The target was a DUF2190 family protein, with the sequence MAKNYAQDGKTIPLVNSGATDIQSGDPVVVGKLIAVAITDIPAGDTGDGFTEGVFLLPKVSADAVTAGAQVYLKDGKIQTDETDAVAAGIAWEDAPANTTVVEVKINV

The starting nanobody, numbered sequentially rather than by an antibody scheme, was QVQLQESGGGLVQAGGSLRLSCAASGNISSFIHMGWYRQAPGKEREFVAGIYRGGTDYADSVKGRFTISRDNAKNTVYLQMNSLKPEDTAVYYCAAIGRGRRTPYWGQGTQVTVSS

Co-folded model of the target and the binder:
């Protein structure tokens, strides 16, 4: 093992500096990556988030995505438009317009 | 299993208002999305409004006229429908999506009829 090995990088600390609670399963922006909160994280607390995996996340209803498409996170919702959004990963399923959730493999 | 019960539908004249309610048998904070769909005769079911932990989302056709809200204490989601138009006539369905299941739980539907 390299002497500078720290960890597998499968989780990241999430500091909730906002005014509202983060709940388990919520997508959270950490700079240029997203994490999915592992547990509830009350306002002012620190928890942990997954940096890998496939998660069912809210989606802009008007956006149609196909499996393998690059998707983005903005305002707690997955969208196809990258404008003012953070790359979330790859859609893991088709999610047509008029649907409101999509599976995403995050940070890929 | 989650059960959803809609109420508040009815007949109303154009320009009028209705408030739909959706009472859930489970804790509504456990859903990643709850919302309303509608289906007019001969048309596909279409998204109307949704509420998730990060906010709300509306179909373009109802923005500014409809408002979705929730009351966690009553385990209920509401759809306030203002400035109703004849084209809003449809059966309105409540839908909920759990954290590990992409298939919505559906209510039985409530009829909204807007006369001109």
């Amino acid at each position: 093992m390299a002497k500078n090995y720290a960890q597998d990088g499968k989780t990241i600390p999430l500091v909730n500096s906002g005014a509202t609670d983060i709940q388990s399963g919520d997508p959270v922006v950490v700079g240029k990556l997203i994490a999915v909160a592992i547990t509830d994280i009350p306002a002012g607390d620190t928890g942990d988030g997954f940096t890998e995996g496939v998660f069912l996340l809210p989606k802009v209803s008007a956006d149609a995505v196909t499996a393998g498409a690059q998707v983005y996170l903005k305002d707690g919702k997955i969208q196809t438009d990258e404008t003012d959004a953070v790359a979330a990963g790859i859609a893991w399923e088709d999610a047509p317009a008029n649907t409101t959730v999509v599976e995403v493999k995050i940070n890929v | 299993q989650v059960q959803l019960q809609e109420s508040g539908g009815g007949l109303v004249q154009a320009g009028g208002s209705l408030r739909l309610s959706c009472a859930a048998s489970g804790n509504i904070s456990s859903f990643i999305h709850m919302g309303w769909y509608r289906q007019a005769p001969g048309k596909e079911r279409e998204f109307v409004a949704g509420i998730y932990r990060g906010g709300t989302d509306y179909a373009d056709s109802v923005k500014g006229r409809f408002t979705i809200s929730r009351d966690n204490a009553k385990n209920t989601v509401y759809l306030q429908m203002n400035s109703l138009k004849p084209e809003d006539t449809a059966v309105y369905y409540c839908a909920a999506i759990g954290r590990g299941r992409r298939t919505p739980y559906w209510g039985q539907g409530t009829q909204v009829t807007v006369s001109s």

All structures and effects of sequence changes described here were inferred by computation, not measured.

The first design paired p.Tyr52Phe in the binder's CDR2 with p.Arg101Met in CDR3, and computed binding went down sharply. Tyr52 had rested against target Pro58, Gly76 and Lys77 and hydrogen-bonded to the Asp75 backbone, whereas Arg101 only grazed target Leu56. Phenylalanine lacks the hydroxyl for that bond, but the variant could not be placed reliably, and neither swap could be blamed alone.

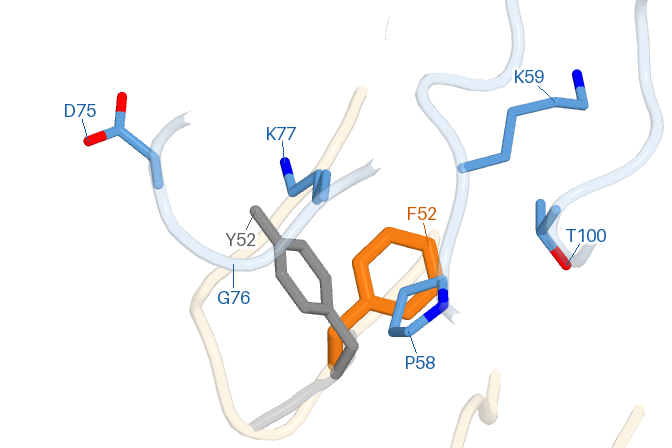
The p.Tyr52Phe swap near target Pro58, Asp75, Gly76 and Lys77, with the old side chain gray, the new one orange and target residues blue. Dashes in these pictures mark polar contacts in a single prediction; a bond that most other predictions lack is treated as absent in the text.

Introducing p.Ile32Pro in CDR1 with p.Tyr52Pro was predicted to destabilize the complex severely. Binder Ile32 had made hydrophobic contact with target Leu56 and Val101. No trustworthy binding mode emerged; the prolines may have distorted both loops as well as removing useful side chains.

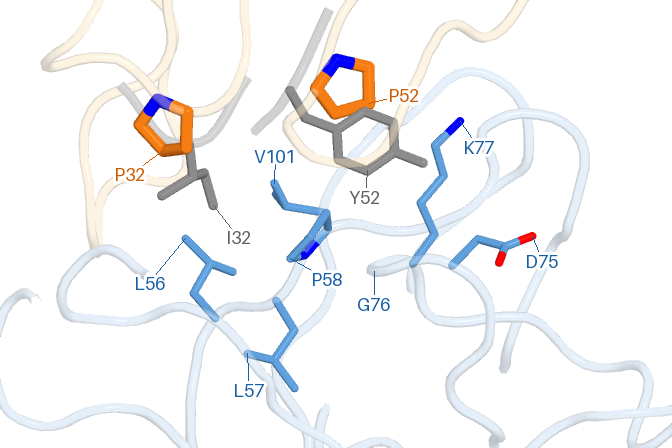
The p.Ile32Pro and p.Tyr52Pro swaps with target Leu56, Pro58, Lys77 and Val101.

With p.Tyr52Glu and p.Asp57Tyr, both in CDR2, the modelled interface deteriorated badly. Binder Asp57 had hydrogen-bonded to target Ser61, including its backbone, and formed a salt bridge with Lys77. The pair exchanged the places of a ring and an acid, plausibly suiting neither site, though the variant's placement was too uncertain to tell.

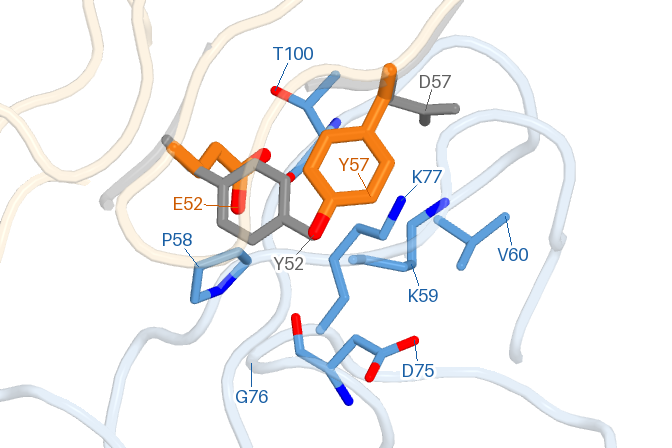
The p.Tyr52Glu and p.Asp57Tyr swaps, overlaid on the earlier pose, near target Pro58, Val60 and Lys77.

On its own, p.Gly54Arg in CDR2 greatly reduced predicted binding. The glycine had only brushed target Asp75, and the variant had no dependable pose. So marginal a contact did not explain the loss, although glycine can permit loop conformations that larger residues disfavor.

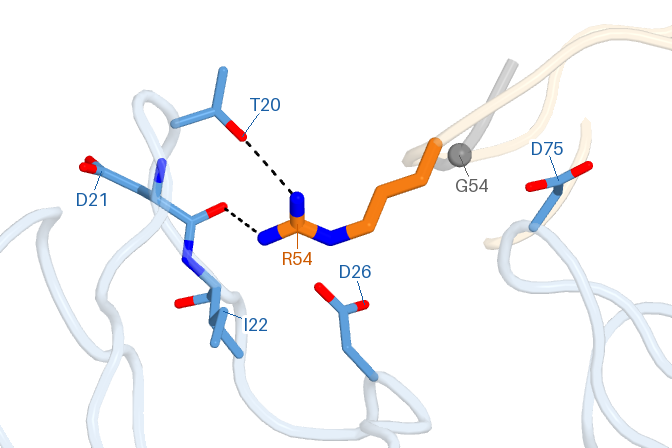
The p.Gly54Arg swap near target Asp21, Asp26 and Asp75.

The combination of p.Asp57Trp and p.Arg102Met was predicted to be very harmful. In CDR3, binder Arg102 had formed salt bridges with target Glu93 and Glu103. Neutral replacements could keep neither these nor the bridge from Asp57 to target Lys77, a possible reason why the model found no convincing arrangement.

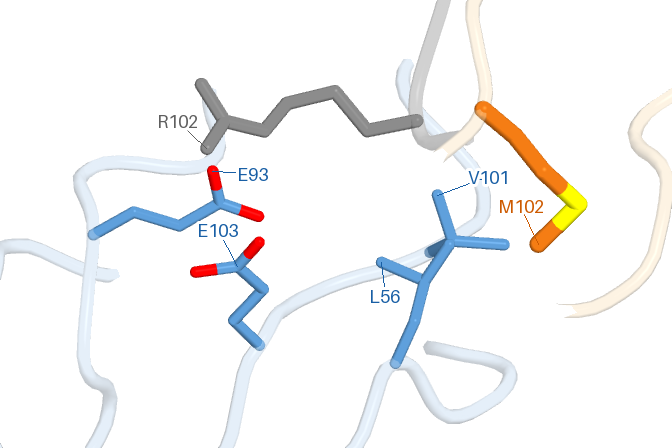
The p.Arg102Met swap, overlaid on the earlier pose, with target Leu56, Glu93 and Glu103.

Next came p.His33Leu in CDR1 with p.Arg102Ser, and computed binding fell steeply. Binder His33 had leaned on target Thr100 and hydrogen-bonded to it. Leucine could not make that bond, and serine offered the target's glutamates no charge, but without a reliable pose the two effects remained entangled.

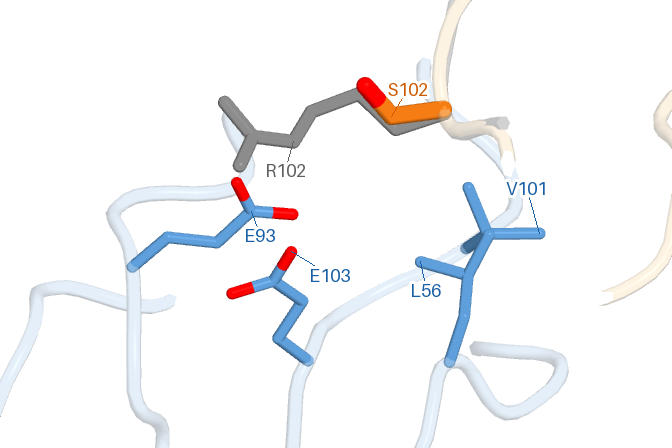
The p.Arg102Ser swap with target Leu56, Glu93 and Glu103.

The single swap p.His33Val was predicted to stabilize the complex greatly. Valine kept the contact with target Thr100 without the hydrogen bond, and binder Arg53 gained packing against target Asp26. These modest changes hardly accounted for so large an effect; perhaps a compact, β-branched side chain fitted beside Thr100 better than the imidazole. This design became the parent sequence.

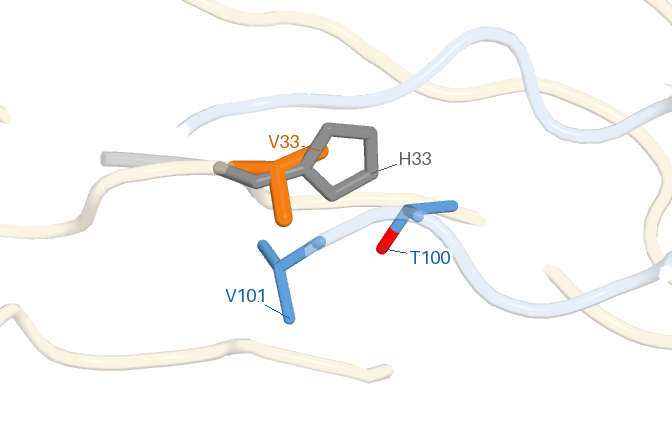
The p.His33Val swap beside target Thr100 and Val101.

On that background, p.Tyr52Phe with p.Arg53Ser improved predicted binding. Phe52 stayed against target Pro58, Gly76 and Lys77, giving up tyrosine's hydrogen bonds to Asp75 and Lys77. Arg53 had hydrogen-bonded to target Asp21 and Gln23 and formed a salt bridge with Asp26; serine still touched Gln23 and made a hydrogen bond to Asp26 instead. Binder Asp57 also settled against target Lys77. The lost polar bonds were apparently dispensable, though neither swap could be credited separately. Both were carried forward.

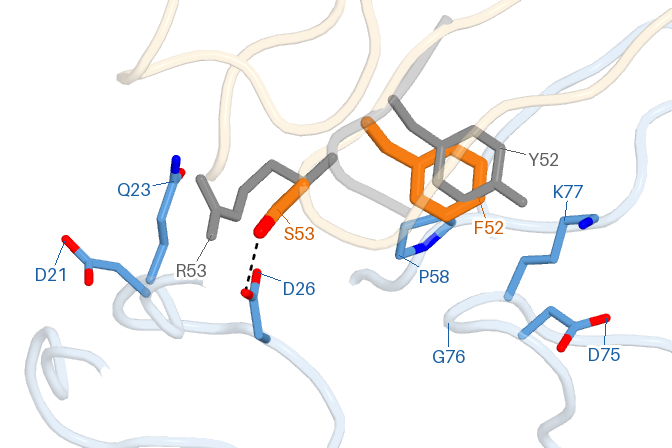
The p.Tyr52Phe and p.Arg53Ser swaps with target Gln23, Asp26, Pro58 and Lys77.

Predicted binding was unchanged by p.Ser29Leu in CDR1. The serine had no persistent contact, and leucine merely skimmed target Gln23, suggesting a position at the rim where extra hydrophobic bulk had little to cover. The parent sequence was retained.

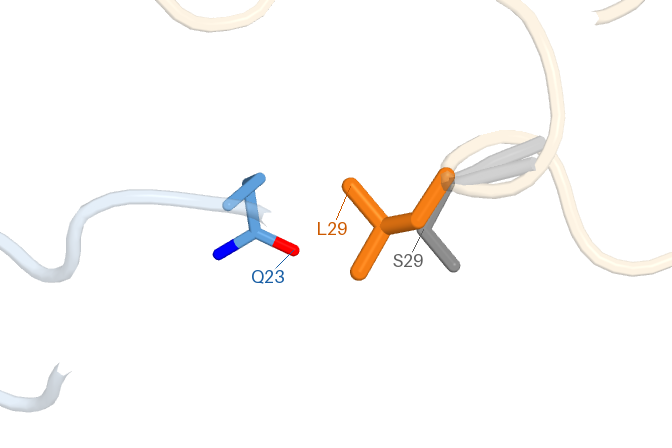
The p.Ser29Leu swap near target Gln23.

The p.Phe52Met swap was predicted to be harmless, though no improvement, and was not kept. Methionine reached target Pro58 and Lys77 but not Gly76. Elsewhere, binder Ile32 lost contact with target Val101, and binder Arg102 shifted its packing from Glu93 to Glu103. A flexible hydrophobic chain seemed able to substitute for the ring.

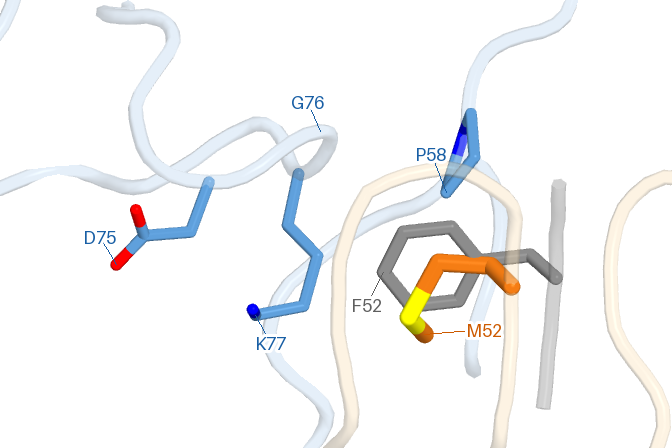
The p.Phe52Met swap with target Pro58, Gly76 and Lys77.

When p.Ser53Phe was combined with p.Gly54Arg, the modelled interface deteriorated. Phe53 lay against target Ile22 and Asp26, without serine's hydrogen bond to the latter, while Arg54 made only glancing contact with Asp75 and Gly76. Binder Arg99 gained a salt bridge to target Asp26, but binder Asp57 lost its packing against Lys77. Covering a carboxylate with a nonpolar ring may have been costly, although Arg54 had already been unfavorable alone.

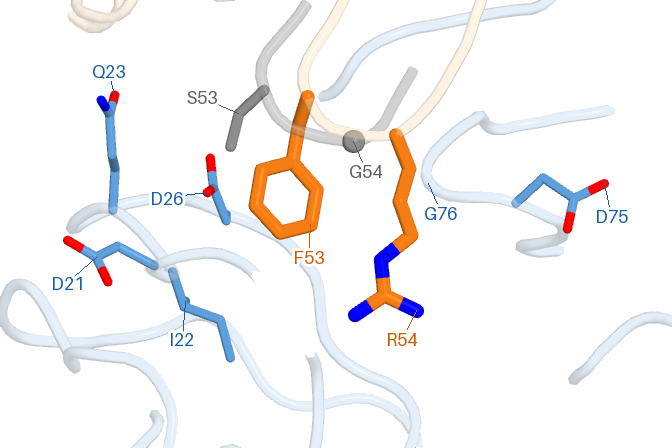
The p.Ser53Phe and p.Gly54Arg swaps with target Ile22, Gln23, Asp26 and Asp75.

Together, p.Ser29Thr and p.Arg102Lys left computed binding about where it was. Thr29, like serine, made no lasting contact. Lys102 reproduced arginine's contact with target Leu56 and its salt bridges to Glu93 and Glu103, as expected of another long, positive side chain. Neither swap was adopted.

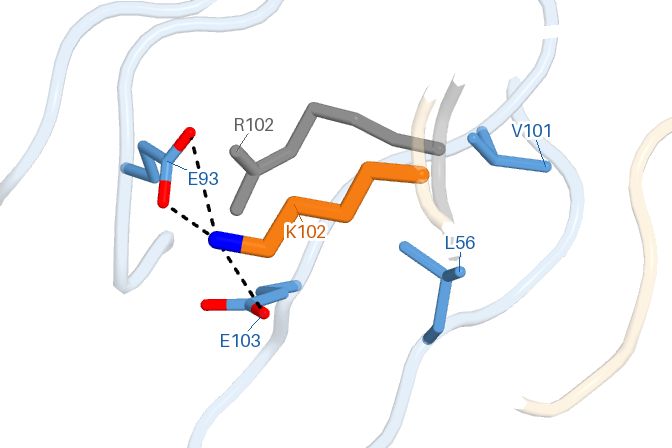
The p.Arg102Lys swap with target Leu56, Glu93 and Glu103.

Tested alone, p.Arg101Met made no appreciable difference to predicted binding and was set aside. Methionine grazed target Leu56 just as arginine had. Both swaps of the first design had now been tolerated, so their earlier failure probably reflected their combination or the starting background, which still had His33 and Arg53.

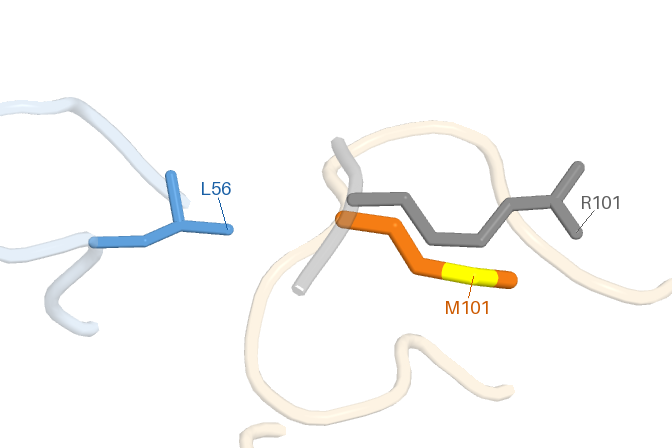
The p.Arg101Met swap near target Leu56.

Computed binding went down with p.Phe52Gln. Glutamine touched target Pro58 and Lys77 but lost Gly76, and binder Arg102 again moved its packing from Glu93 to Glu103. Methionine had shown much the same pattern without penalty, so the likelier cause was a polar amide against the proline ring and the lysine's aliphatic stem.

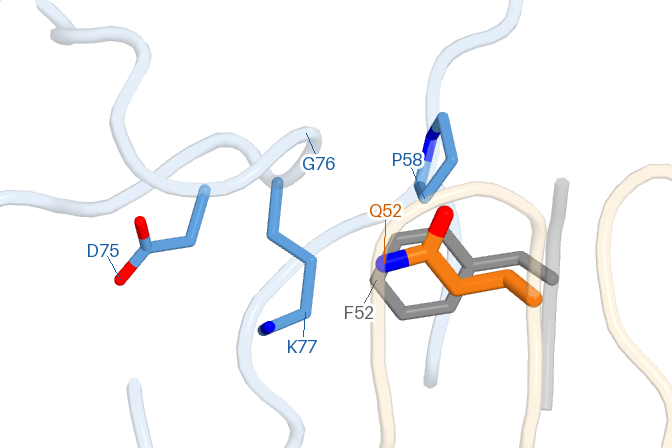
The p.Phe52Gln swap with target Pro58, Gly76 and Lys77.

A design carrying p.Phe52Leu and p.Asp57Asn was predicted to destabilize the complex drastically. In the parent sequence, Phe52 covered target Pro58, Gly76 and Lys77, and Asp57 hydrogen-bonded to Ser61 while lying against Lys77. The variant could not be positioned with confidence. Leucine's branched shape, the loss of negative charge beside the lysine, or both might have been responsible.

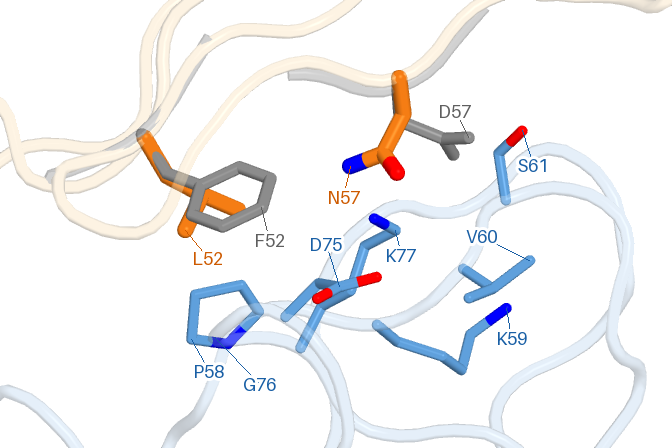
The p.Phe52Leu and p.Asp57Asn swaps, overlaid on the earlier pose, with target Pro58, Ser61 and Lys77.

With p.Arg102His, the modelled interface neither improved nor deteriorated, and the parent sequence stood. Histidine remained against target Leu56 and replaced the salt bridges to Glu93 and Glu103 with hydrogen bonds. A full positive charge thus seemed unnecessary when the side chain could still donate to these acids.

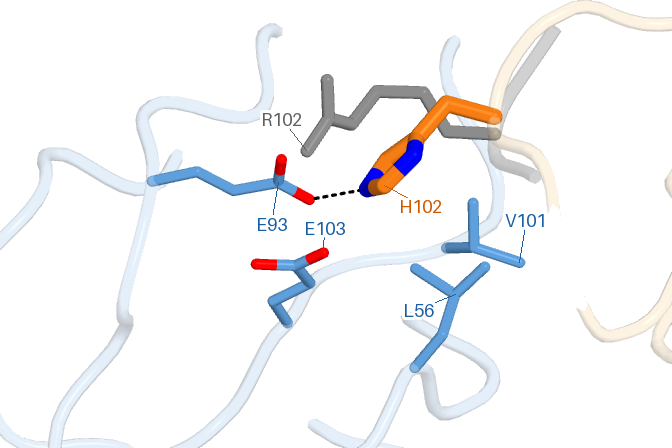
The p.Arg102His swap with target Leu56, Glu93 and Glu103.

Pairing p.Ile32Leu in CDR1 with p.Ile97Val in CDR3 was predicted to be helpful. Leu32 kept isoleucine's contacts with target Leu56, Pro58 and Val101 and added Leu57, while the smaller Val97 still met Val101. Binder Arg102 lost its salt bridge to target Glu103. Reshaping these aliphatic side chains may have given a closer fit to the hydrophobic strand surface, though their contributions were not separated. Both entered the parent sequence.

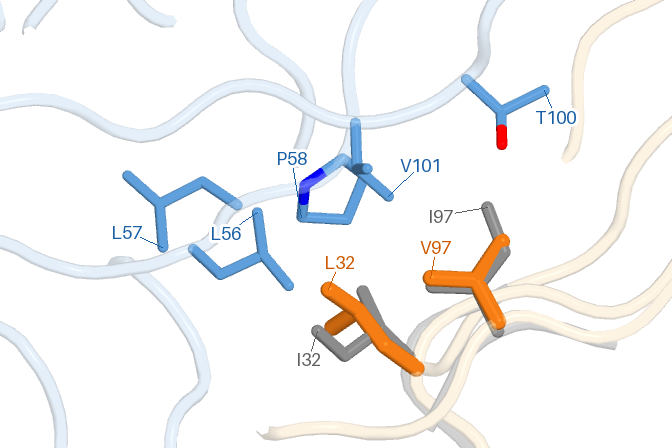
The p.Ile32Leu and p.Ile97Val swaps with target Leu56, Leu57, Pro58 and Val101.

Adding p.Phe52Gln and p.Arg102Leu reduced predicted binding. Gln52 hydrogen-bonded to the target's Asp75 backbone but again lost Gly76. Leu102 retained contact with target Leu56 and gave up Glu93, salt bridge included. Glutamine had been unfavorable by itself, so any additional cost of leucine was uncertain.

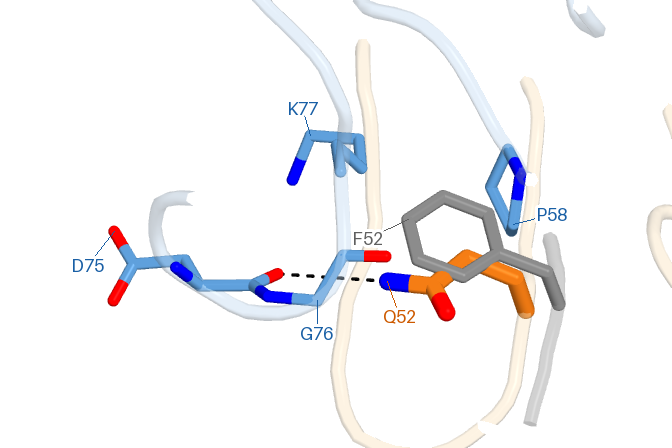
The p.Phe52Gln swap with target Pro58, Asp75, Gly76 and Lys77.

The CDR3 swap p.Arg99Leu had essentially no effect on computed binding and was not retained. Arginine's hydrogen bond to the target's Ser24 backbone disappeared, and leucine found no stable partner, while binder Arg102 regained its bridge to Glu103. The lost bond was either worth little or offset.

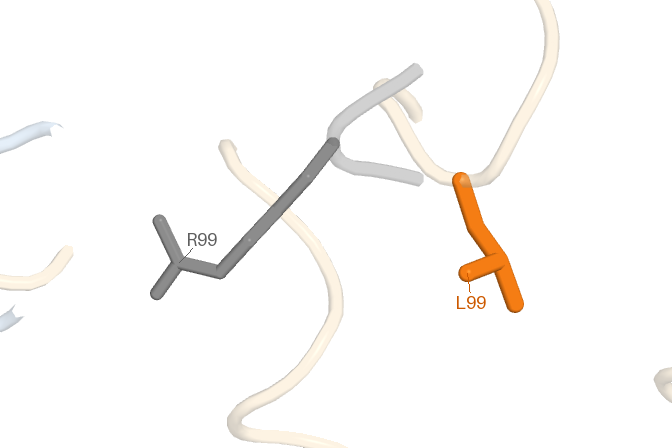
The p.Arg99Leu swap, with the old binder overlaid on the new pose and no target residue close enough to draw.

The best design overall combined p.Ile32Leu, p.His33Val, p.Tyr52Phe, p.Arg53Ser and p.Ile97Val. Its interface was confidently modelled, and its predicted binding was far better than the starting nanobody's.

Its sequence was QVQLQESGGGLVQAGGSLRLSCAASGNISSFLVMGWYRQAPGKEREFVAGIFSGGTDYADSVKGRFTISRDNAKNTVYLQMNSLKPEDTAVYYCAAVGRGRRTPYWGQGTQVTVSS

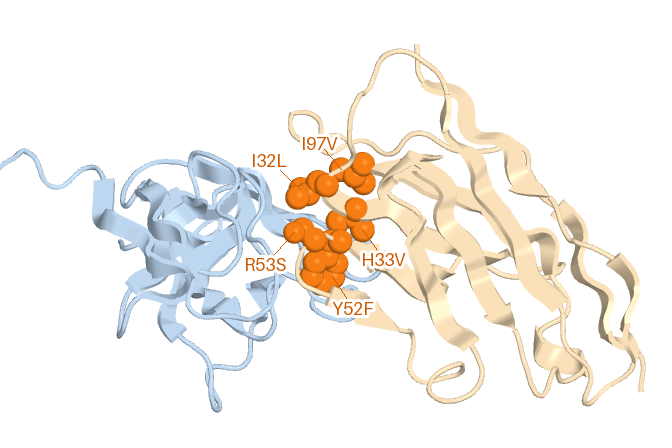
The final complex, with the target pale blue, the binder pale orange and side chains differing from the start shown as orange spheres.

Against this target, the predictions favored a closely fitted hydrophobic center. Binder Leu32 and Val97 covered the strand surface formed by target Leu56, Leu57, Pro58 and Val101. Valine at binder position 33, against target Pro58 and Thr100, gave the largest computed gain. Position 52 suited phenylalanine, or methionine, over target Pro58 and Lys77.

Around that center, the models favored keeping polar partners: binder Ser53 for target Asp26, Asp57 for Ser61 and Lys77, and arginine, lysine or histidine at 102 for Glu93. The framework also took part, with binder Tyr37, Arg45 and Phe47 hydrogen-bonding to target Asn98, although these were never varied. Binder positions 29, 99 and 101 tolerated the swaps tried singly, with no predicted gain.

The predictions argued against glutamine at 52 and arginine in place of Gly54. Prolines at 32 and 52, replacements of Asp57, and methionine, serine or leucine at 102 also accompanied losses, though only in paired swaps. Overall, well-fitted nonpolar side chains appeared to matter more to modelled binding than additional hydrogen bonds.